The binder covered a patch of a Chloroflexota protein-tyrosine-phosphatase made up mostly of loops, with a helix beside them. All structures and binding effects described here were computed, and none was measured.

Target sequence: MLHVLILCHGNICRSPLAEVLLEAAIAADPELAGRVIVSSAGTSDEHEGEGMHPNSAALLAQRGLRTEHRARRLTPALAERQDLILVADRFNLRDGRAIAAATEQKPAVRLLRDFDPQAAGEDLNDPWSYPMEAYERAAAEISAAIPGILAELRLRP

Starting minibinder, 69 residues: SEEELKKKLIELYKDNPIKMYYIVKDAVEKIKEDPENPEKYIKELIKDSEILIRSFLRKVEFYIDEFLQ

Predicted structure:
Amino acid sequence: MLHVLILCHGNICRSPLAEVLLEAAIAADPELAGRVIVSSAGTSDEHEGEGMHPNSAALLAQRGLRTEHRARRLTPALAERQDLILVADRFNLRDGRAIAAATEQKPAVRLLRDFDPQAAGEDLNDPWSYPMEAYERAAAEISAAIPGILAELRLRP
Amino acid sequence: SEEELKKKLIELYKDNPIKMYYIVKDAVEKIKEDPENPEKYIKELIKDSEILIRSFLRKVEFYIDEFLQ
């Protein structure tokens, strides 16, 4: 069983959206279905216990996907369980690597968009405070990275 | 370099007025839909404004740390 965690700042906009989109893509992949656990967390506890942002929830609901979510901070204990941590942006990359370095597991920490060959090195921009169009753009950026993420996961035993 | 730091800080700051506009717009729309409870939405506006400022300053700190290395 592979453990993949999506990391953003607040765990309400970007990372729950990516979690559910990736989970759905994995479930539809004949090689990966039932072999991967996707989760998400934030680098901050500012939103601890909150559901995902209504705009992220609306996009998932439009796709017939789950919207239940409880925001949480990434801890060393949670990071210890991960094989791969996908971060939304360069700020999350620094924070995620620092937490991962404190574990024995030392999960790989990668920018989510590094898995989109047309966007390697690019941040997944934070849509917070912007209208729905910014959330739609984030969903499209996540979706464009998903094929590369799936390919990476297929290479792991 | 100082020039790279300046560019990063300007680019970071440029979005703040736009974000603030949407925070205020959201509060105004909620007050119009629920005019008997304006204090609730003003408190939300203040909280969102504080989050915006803290997020901005945390990223400024990130760029300062990067520059000093």

From the binder's first helix, Ile18, Lys19, Tyr22 and Ile23 lay against the target loop running from Trp128 to Pro131. On its second helix, Asp48, Ile51 and Leu52 gathered around target Trp128, while Arg54 and Arg58 reached target Glu46 and His9, respectively. Binder Lys59, Phe62 and Tyr63 met Phe91 on the target helix, and binder Asp65 formed a salt bridge with target Arg94. Each mutant was made from, and compared with, the best design so far, called the template.

## Mutant 1

Y22Q/K59R gave a far poorer predicted binder. Binder Tyr22 had rested against target Tyr130 and Pro131, and binder Lys59 against target Phe91, but the mutant could not be placed reliably. Arginine preserved the charge, so losing the aromatic ring seemed the likelier cause, although the changes were not separated.

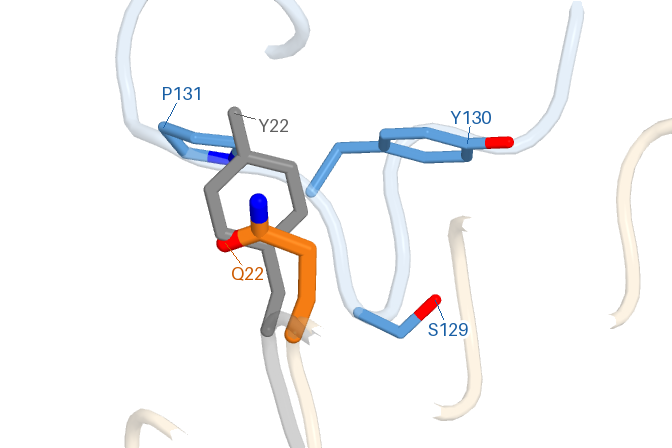
Y22Q beside target Ser129, Tyr130 and Pro131, with the old side chain gray, the new one orange and the target residues blue. These views use one predicted model apiece and draw its polar contacts as dashes; the text goes by what most predictions agree on, which may be fewer bonds.

## Mutant 2

With I18L/K19R, predicted affinity was higher. Binder Leu18 touched target Tyr130 as isoleucine had. Where lysine had only leaned on the loop, binder Arg19 hydrogen-bonded to target Ser129 and the backbone of Asp126 and Trp128. Binder Asp15 also gained a hydrogen bond to target Tyr130. Arginine's ability to donate several hydrogen bonds at once plausibly helped, and both changes entered the template.

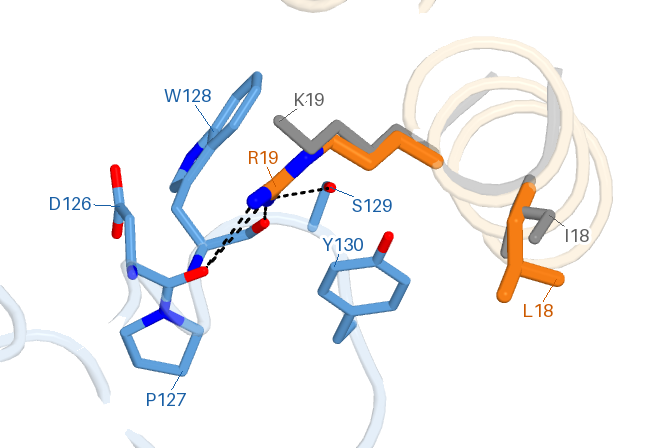
K19R and I18L beside the target loop from Asp126 to Tyr130.

## Mutant 3

K59I/F62H was far inferior by the score. Both original residues had contacted target Phe91, with binder Phe62 also touching target Arg90 and Arg94, and no dependable complex emerged without them. A smaller, more polar ring may have suited this patch badly, as may the branched isoleucine.

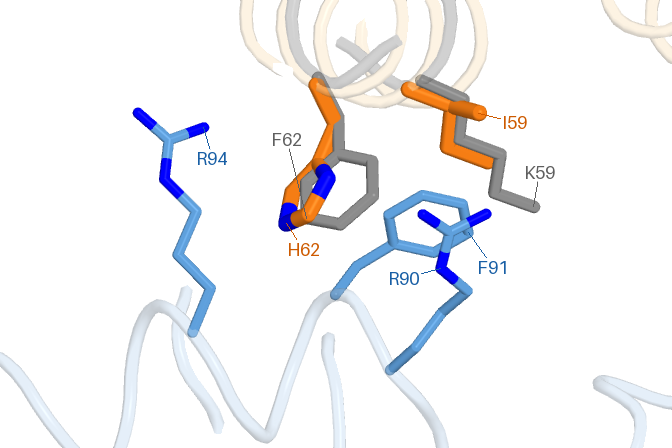
F62H and K59I facing target Arg90, Phe91 and Arg94.

## Mutant 4

M20E/R58Y left predicted affinity about the same. Binder position 20 made no lasting contact before or after. Binder Tyr58 traded arginine's hold on target His9 for packing against target Phe91 and hydrogen bonds to Arg94 and Asp95. Elsewhere, binder Arg19 lost its bond to target Ser129, and binder Lys8 approached the like-charged target Arg90. Gains and losses may have cancelled, and the template was retained.

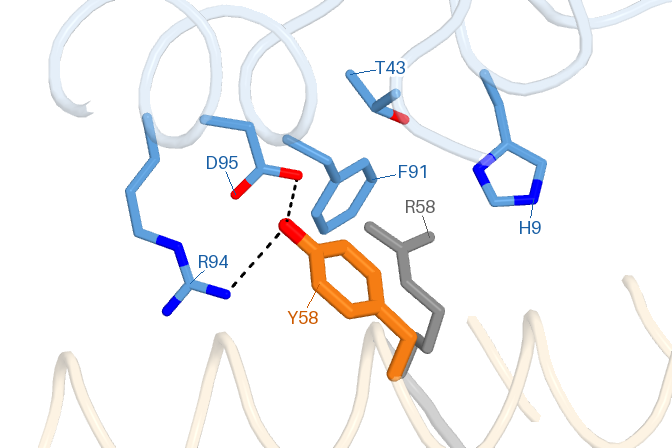
R58Y among target His9, Phe91, Arg94 and Asp95.

## Mutant 5

Predicted affinity was much lower for D15L/I51V. Binder Leu15 could not reproduce aspartate's hydrogen bond and only grazed target Tyr130. The shorter binder Val51 still reached target Trp128, but its neighbour Leu52 no longer did. Either the missing polar link or thinner coverage of the tryptophan could have been responsible.

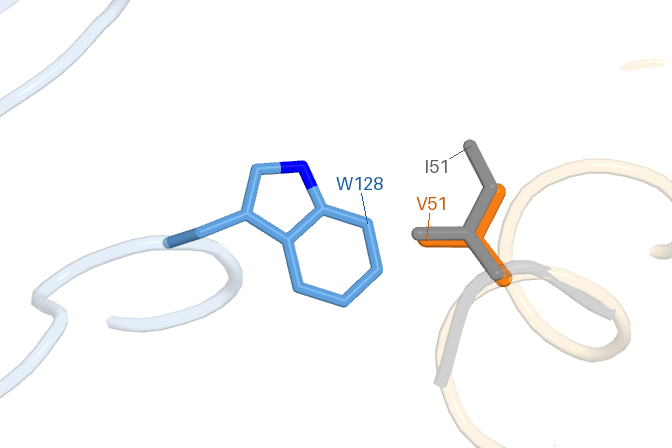
I51V next to target Trp128.

## Mutant 6

R19G/R58P was a much poorer predicted binder, and its placement was uncertain. Glycine removed the side chain that had bonded to the target loop, while proline replaced the arginine that had held target His9. Both residues also tend to destabilize helices, so the binder's fold may have suffered.

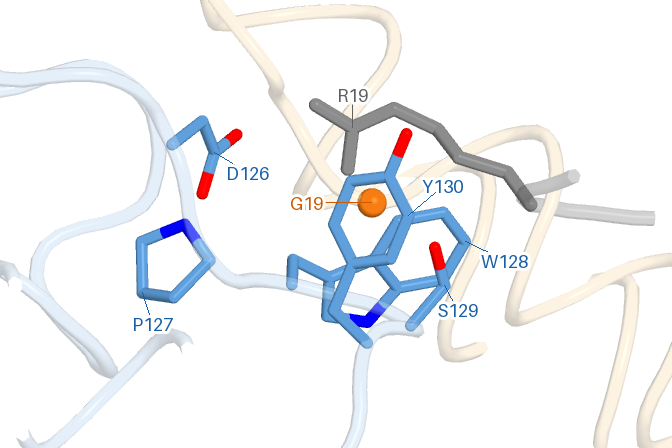
R19G laid onto the template's pose, beside target Asp126 to Tyr130.

## Mutant 7

For R19D/I23V, predicted affinity was far lower, and no trustworthy arrangement was found. Short, negative aspartate could not donate the hydrogen bonds that binder Arg19 had offered the target backbone, a likely liability. Valine also shortened a side chain that had touched target Trp128 and Ser129.

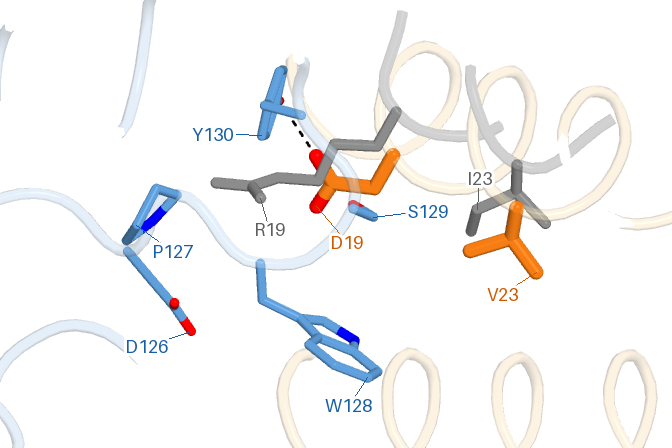
R19D and I23V along the target loop from Asp126 to Tyr130.

## Mutant 8

R19T/F62L proved greatly inferior by the score, with no well-defined binding mode. Threonine was probably too short to reach the target backbone as arginine had, and leucine lacked the flat ring that had met target Phe91. The two effects could not be told apart.

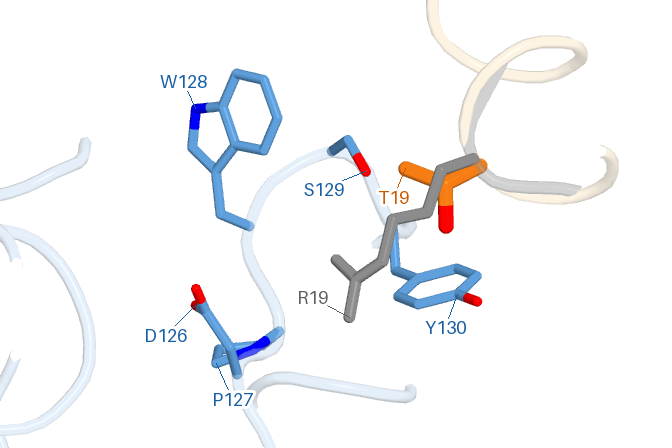
R19T superimposed on the template's pose, with target Asp126 to Tyr130.

## Mutant 9

I51F/Y63L produced a poorer predicted binder. Binder Phe51 kept target Trp128 and added His9, Glu46 and His47, whereas binder Leu63 gave up tyrosine's contact with target Phe91. Binder Asp15 and Arg58 lost their hydrogen bonds to target Tyr130 and His9, and binder Phe62 left target Arg90. The added packing apparently did not repay these losses.

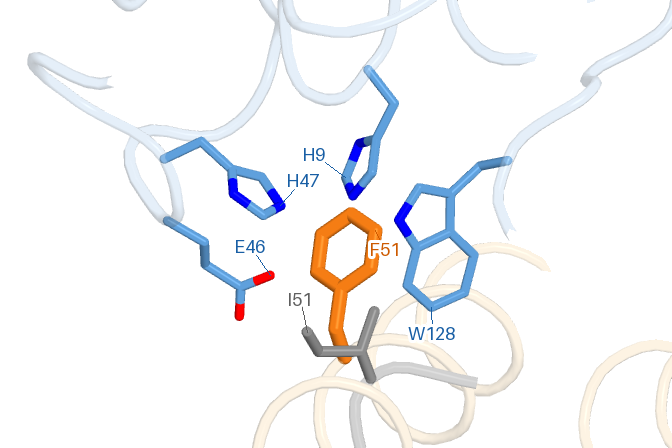
I51F among target His9, Glu46, His47 and Trp128.

## Mutant 10

L18F/Y22Q had lower predicted affinity. Binder Phe18 stayed on target Tyr130, but binder Gln22 lost that contact and kept only target Pro131. A salt bridge appeared between binder Lys47 and target Glu50. This second setback involving Y22Q suggested that the tyrosine ring mattered, though neither mutant isolated it.

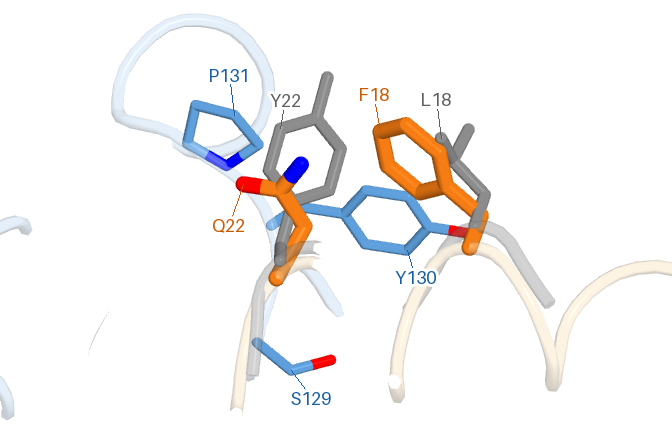
Y22Q and L18F beside target Ser129, Tyr130 and Pro131.

## Mutant 11

By the score, I51P/F62W was far inferior, and the complex could not be modelled with confidence. Proline may have distorted the second helix where binder Ile51 had met target Trp128. Tryptophan may also have been too bulky for phenylalanine's place against target Arg90, Phe91 and Arg94.

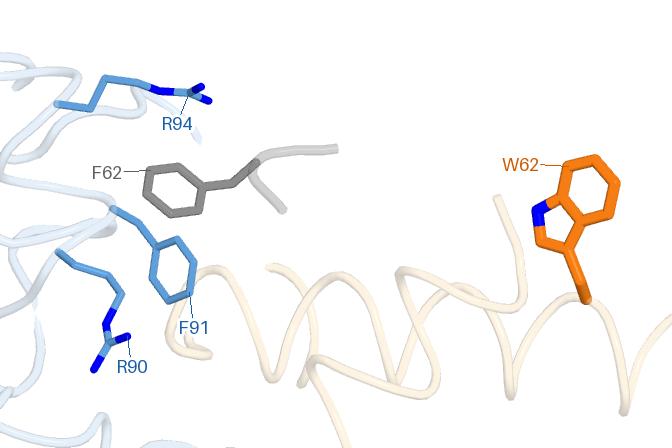
F62W laid onto the template's pose, facing target Arg90, Phe91 and Arg94.

## Mutant 12

R19I/Y22I made a far poorer predicted binder that had no reliable position on the target. The changes removed both arginine's hydrogen-bond donors and the ring that had covered target Tyr130 and Pro131. Hydrophobic bulk alone seemed insufficient for this loop.

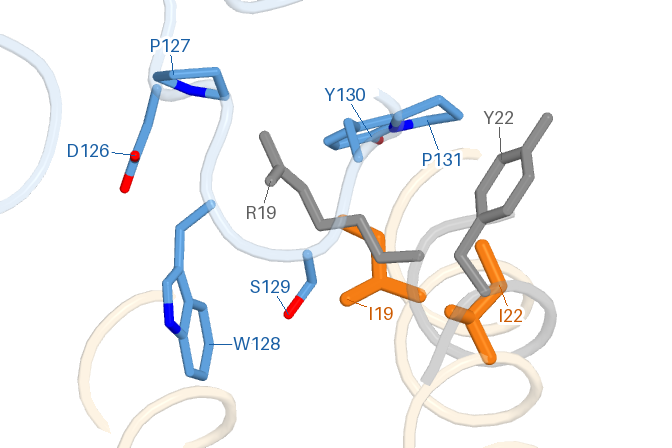
R19I and Y22I along target Asp126 to Pro131.

## Mutant 13

With R19L/L52K, predicted affinity was much lower, and the docking was unresolved. Leucine, like the other replacements for binder Arg19, could not reproduce its bonds to the target backbone. Lysine also brought a presumably unwelcome charge to where binder Leu52 had covered target Trp128.

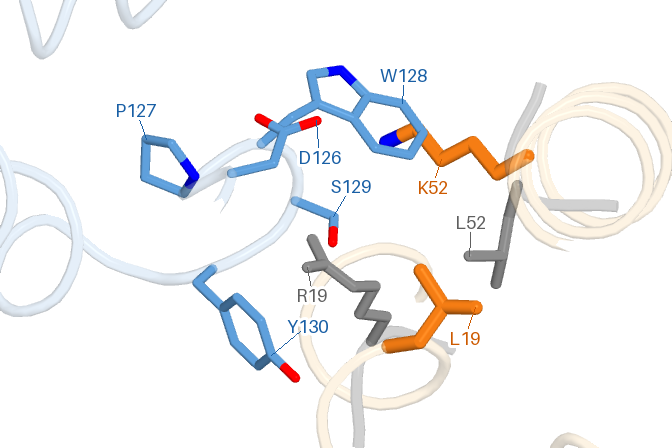
R19L and L52K overlaid on the template's pose, near target Asp126 to Tyr130.

## Mutant 14

N16F/E29D gave a better predicted binder and became the template. Neither position, both in the binder's first helix, touched the target consistently before or after. Binder Lys8 moved near the like-charged target Arg90, and binder Arg19 lost its hydrogen bond to target Ser129. The contacts did not explain the improvement.

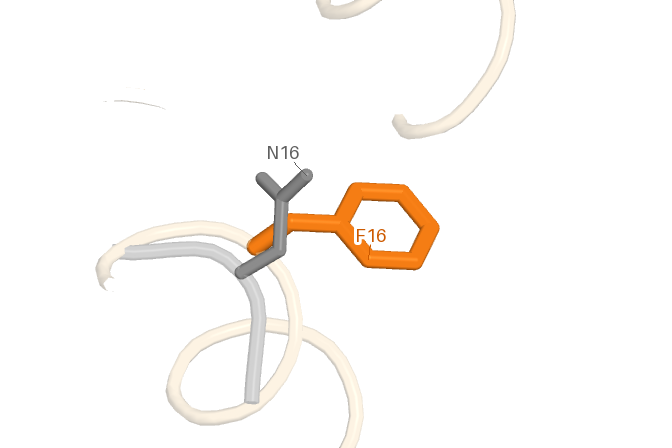
N16F, with no target residue near enough to be drawn.

## Mutant 15

L18V/Y22A was inferior by the score. Binder Val18 still met target Tyr130, but binder Ala22 touched target Ser129 instead of Tyr130 and Pro131. Binder Ile23 also came away from target Trp128 and Ser129. Smaller side chains probably left the first helix less well seated on the loop.

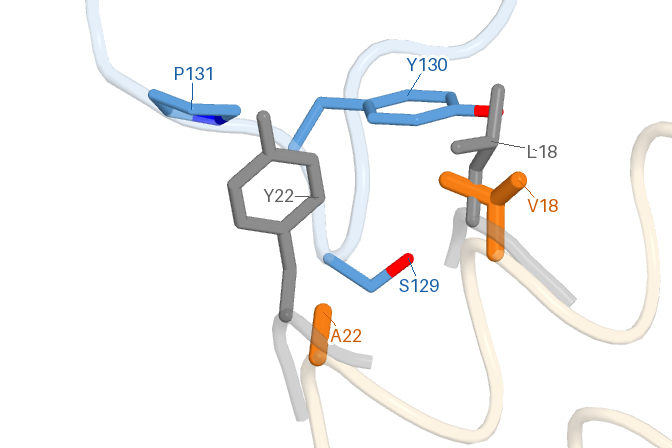
Y22A and L18V beside target Ser129, Tyr130 and Pro131.

## Mutant 16

Predicted affinity was higher for D48N/I51L, and both changes were carried forward. Both positions remained against target Trp128, and binder Leu51 additionally reached target Glu46. Leucine's shape and stronger helical preference may have helped, as may the removal of a negative charge beside the tryptophan.

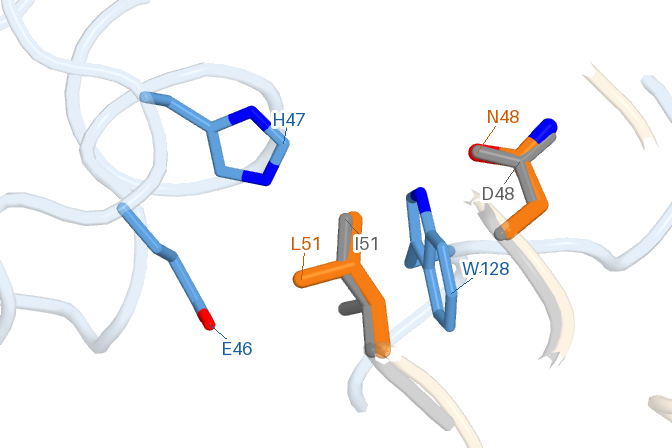
I51L and D48N near target Glu46, His47 and Trp128.

## Mutant 17

K8Y/F62K was a far poorer predicted binder. Binder Tyr8 removed the positive charge near target Arg90 but made no stable contact. Binder Lys62 kept target Phe91 and Arg94, lost Arg90 and formed a salt bridge with Asp95. Meanwhile, binder Lys47 and Asp65 lost salt bridges to target Glu50 and Arg94, and binder Arg58 lost its hydrogen bond to target His9. New ion pairs, including binder Glu66 with target Arg94, seemed a poor substitute for aromatic packing.

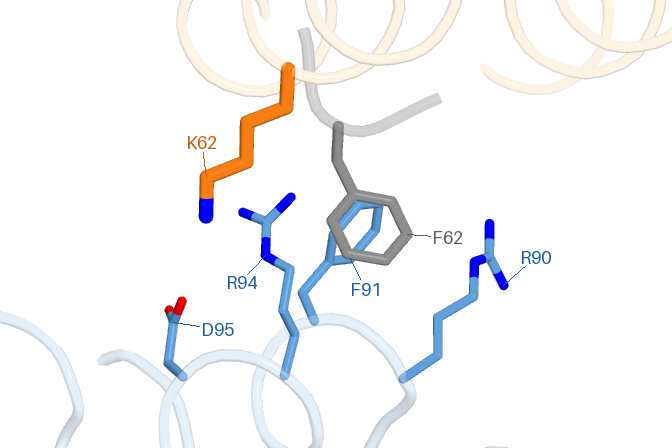
F62K among target Arg90, Phe91, Arg94 and Asp95.

## The final design and the target's preferences

The best design was mutant 16, which carried N16F/I18L/K19R/E29D/D48N/I51L and was a far better predicted binder than the start, with a confidently modelled interface.

Final sequence: SEEELKKKLIELYKDFPLRMYYIVKDAVDKIKEDPENPEKYIKELIKNSELLIRSFLRKVEFYIDEFLQ

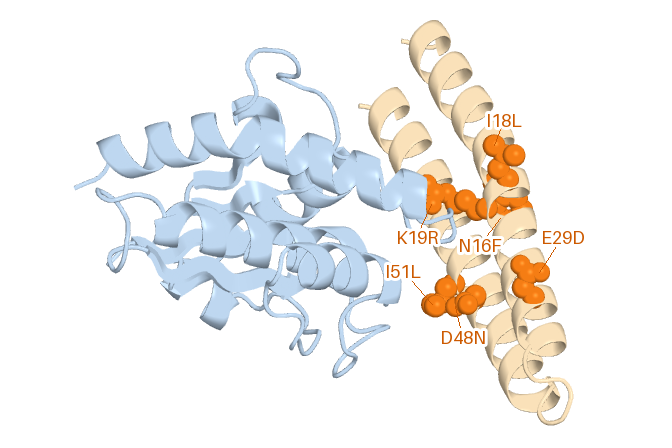
The final complex, with the target pale blue, the binder pale orange and the side chains that differ from the start as orange spheres.

Because changes came in pairs, the preferences of single positions remained inferences. On the binder's first helix, the predictions favored Arg19 bonded to the backbone of target Asp126 and Trp128. Around target Tyr130, they favored a hydrogen-bonding aspartate at binder position 15, leucine at 18 and an aromatic tyrosine at 22. Binder Phe16 and Asp29 were favored together, without a visible role at the interface.

On the second helix, they favored neutral Asn48 and aliphatic Leu51 and Leu52 against target Trp128, and the rings of binder Phe62 and Tyr63, alongside Lys59, against target Phe91. Binder Lys47, Arg58, Asp65 and Glu66 complemented the charges of target Glu50, Glu46, Arg94 and Arg90, respectively, although binder position 58 appeared to tolerate tyrosine. The predictions disfavored binders that replaced Arg19 or Phe62, removed the ring at 22, put a charge at 52 or introduced proline into the second helix.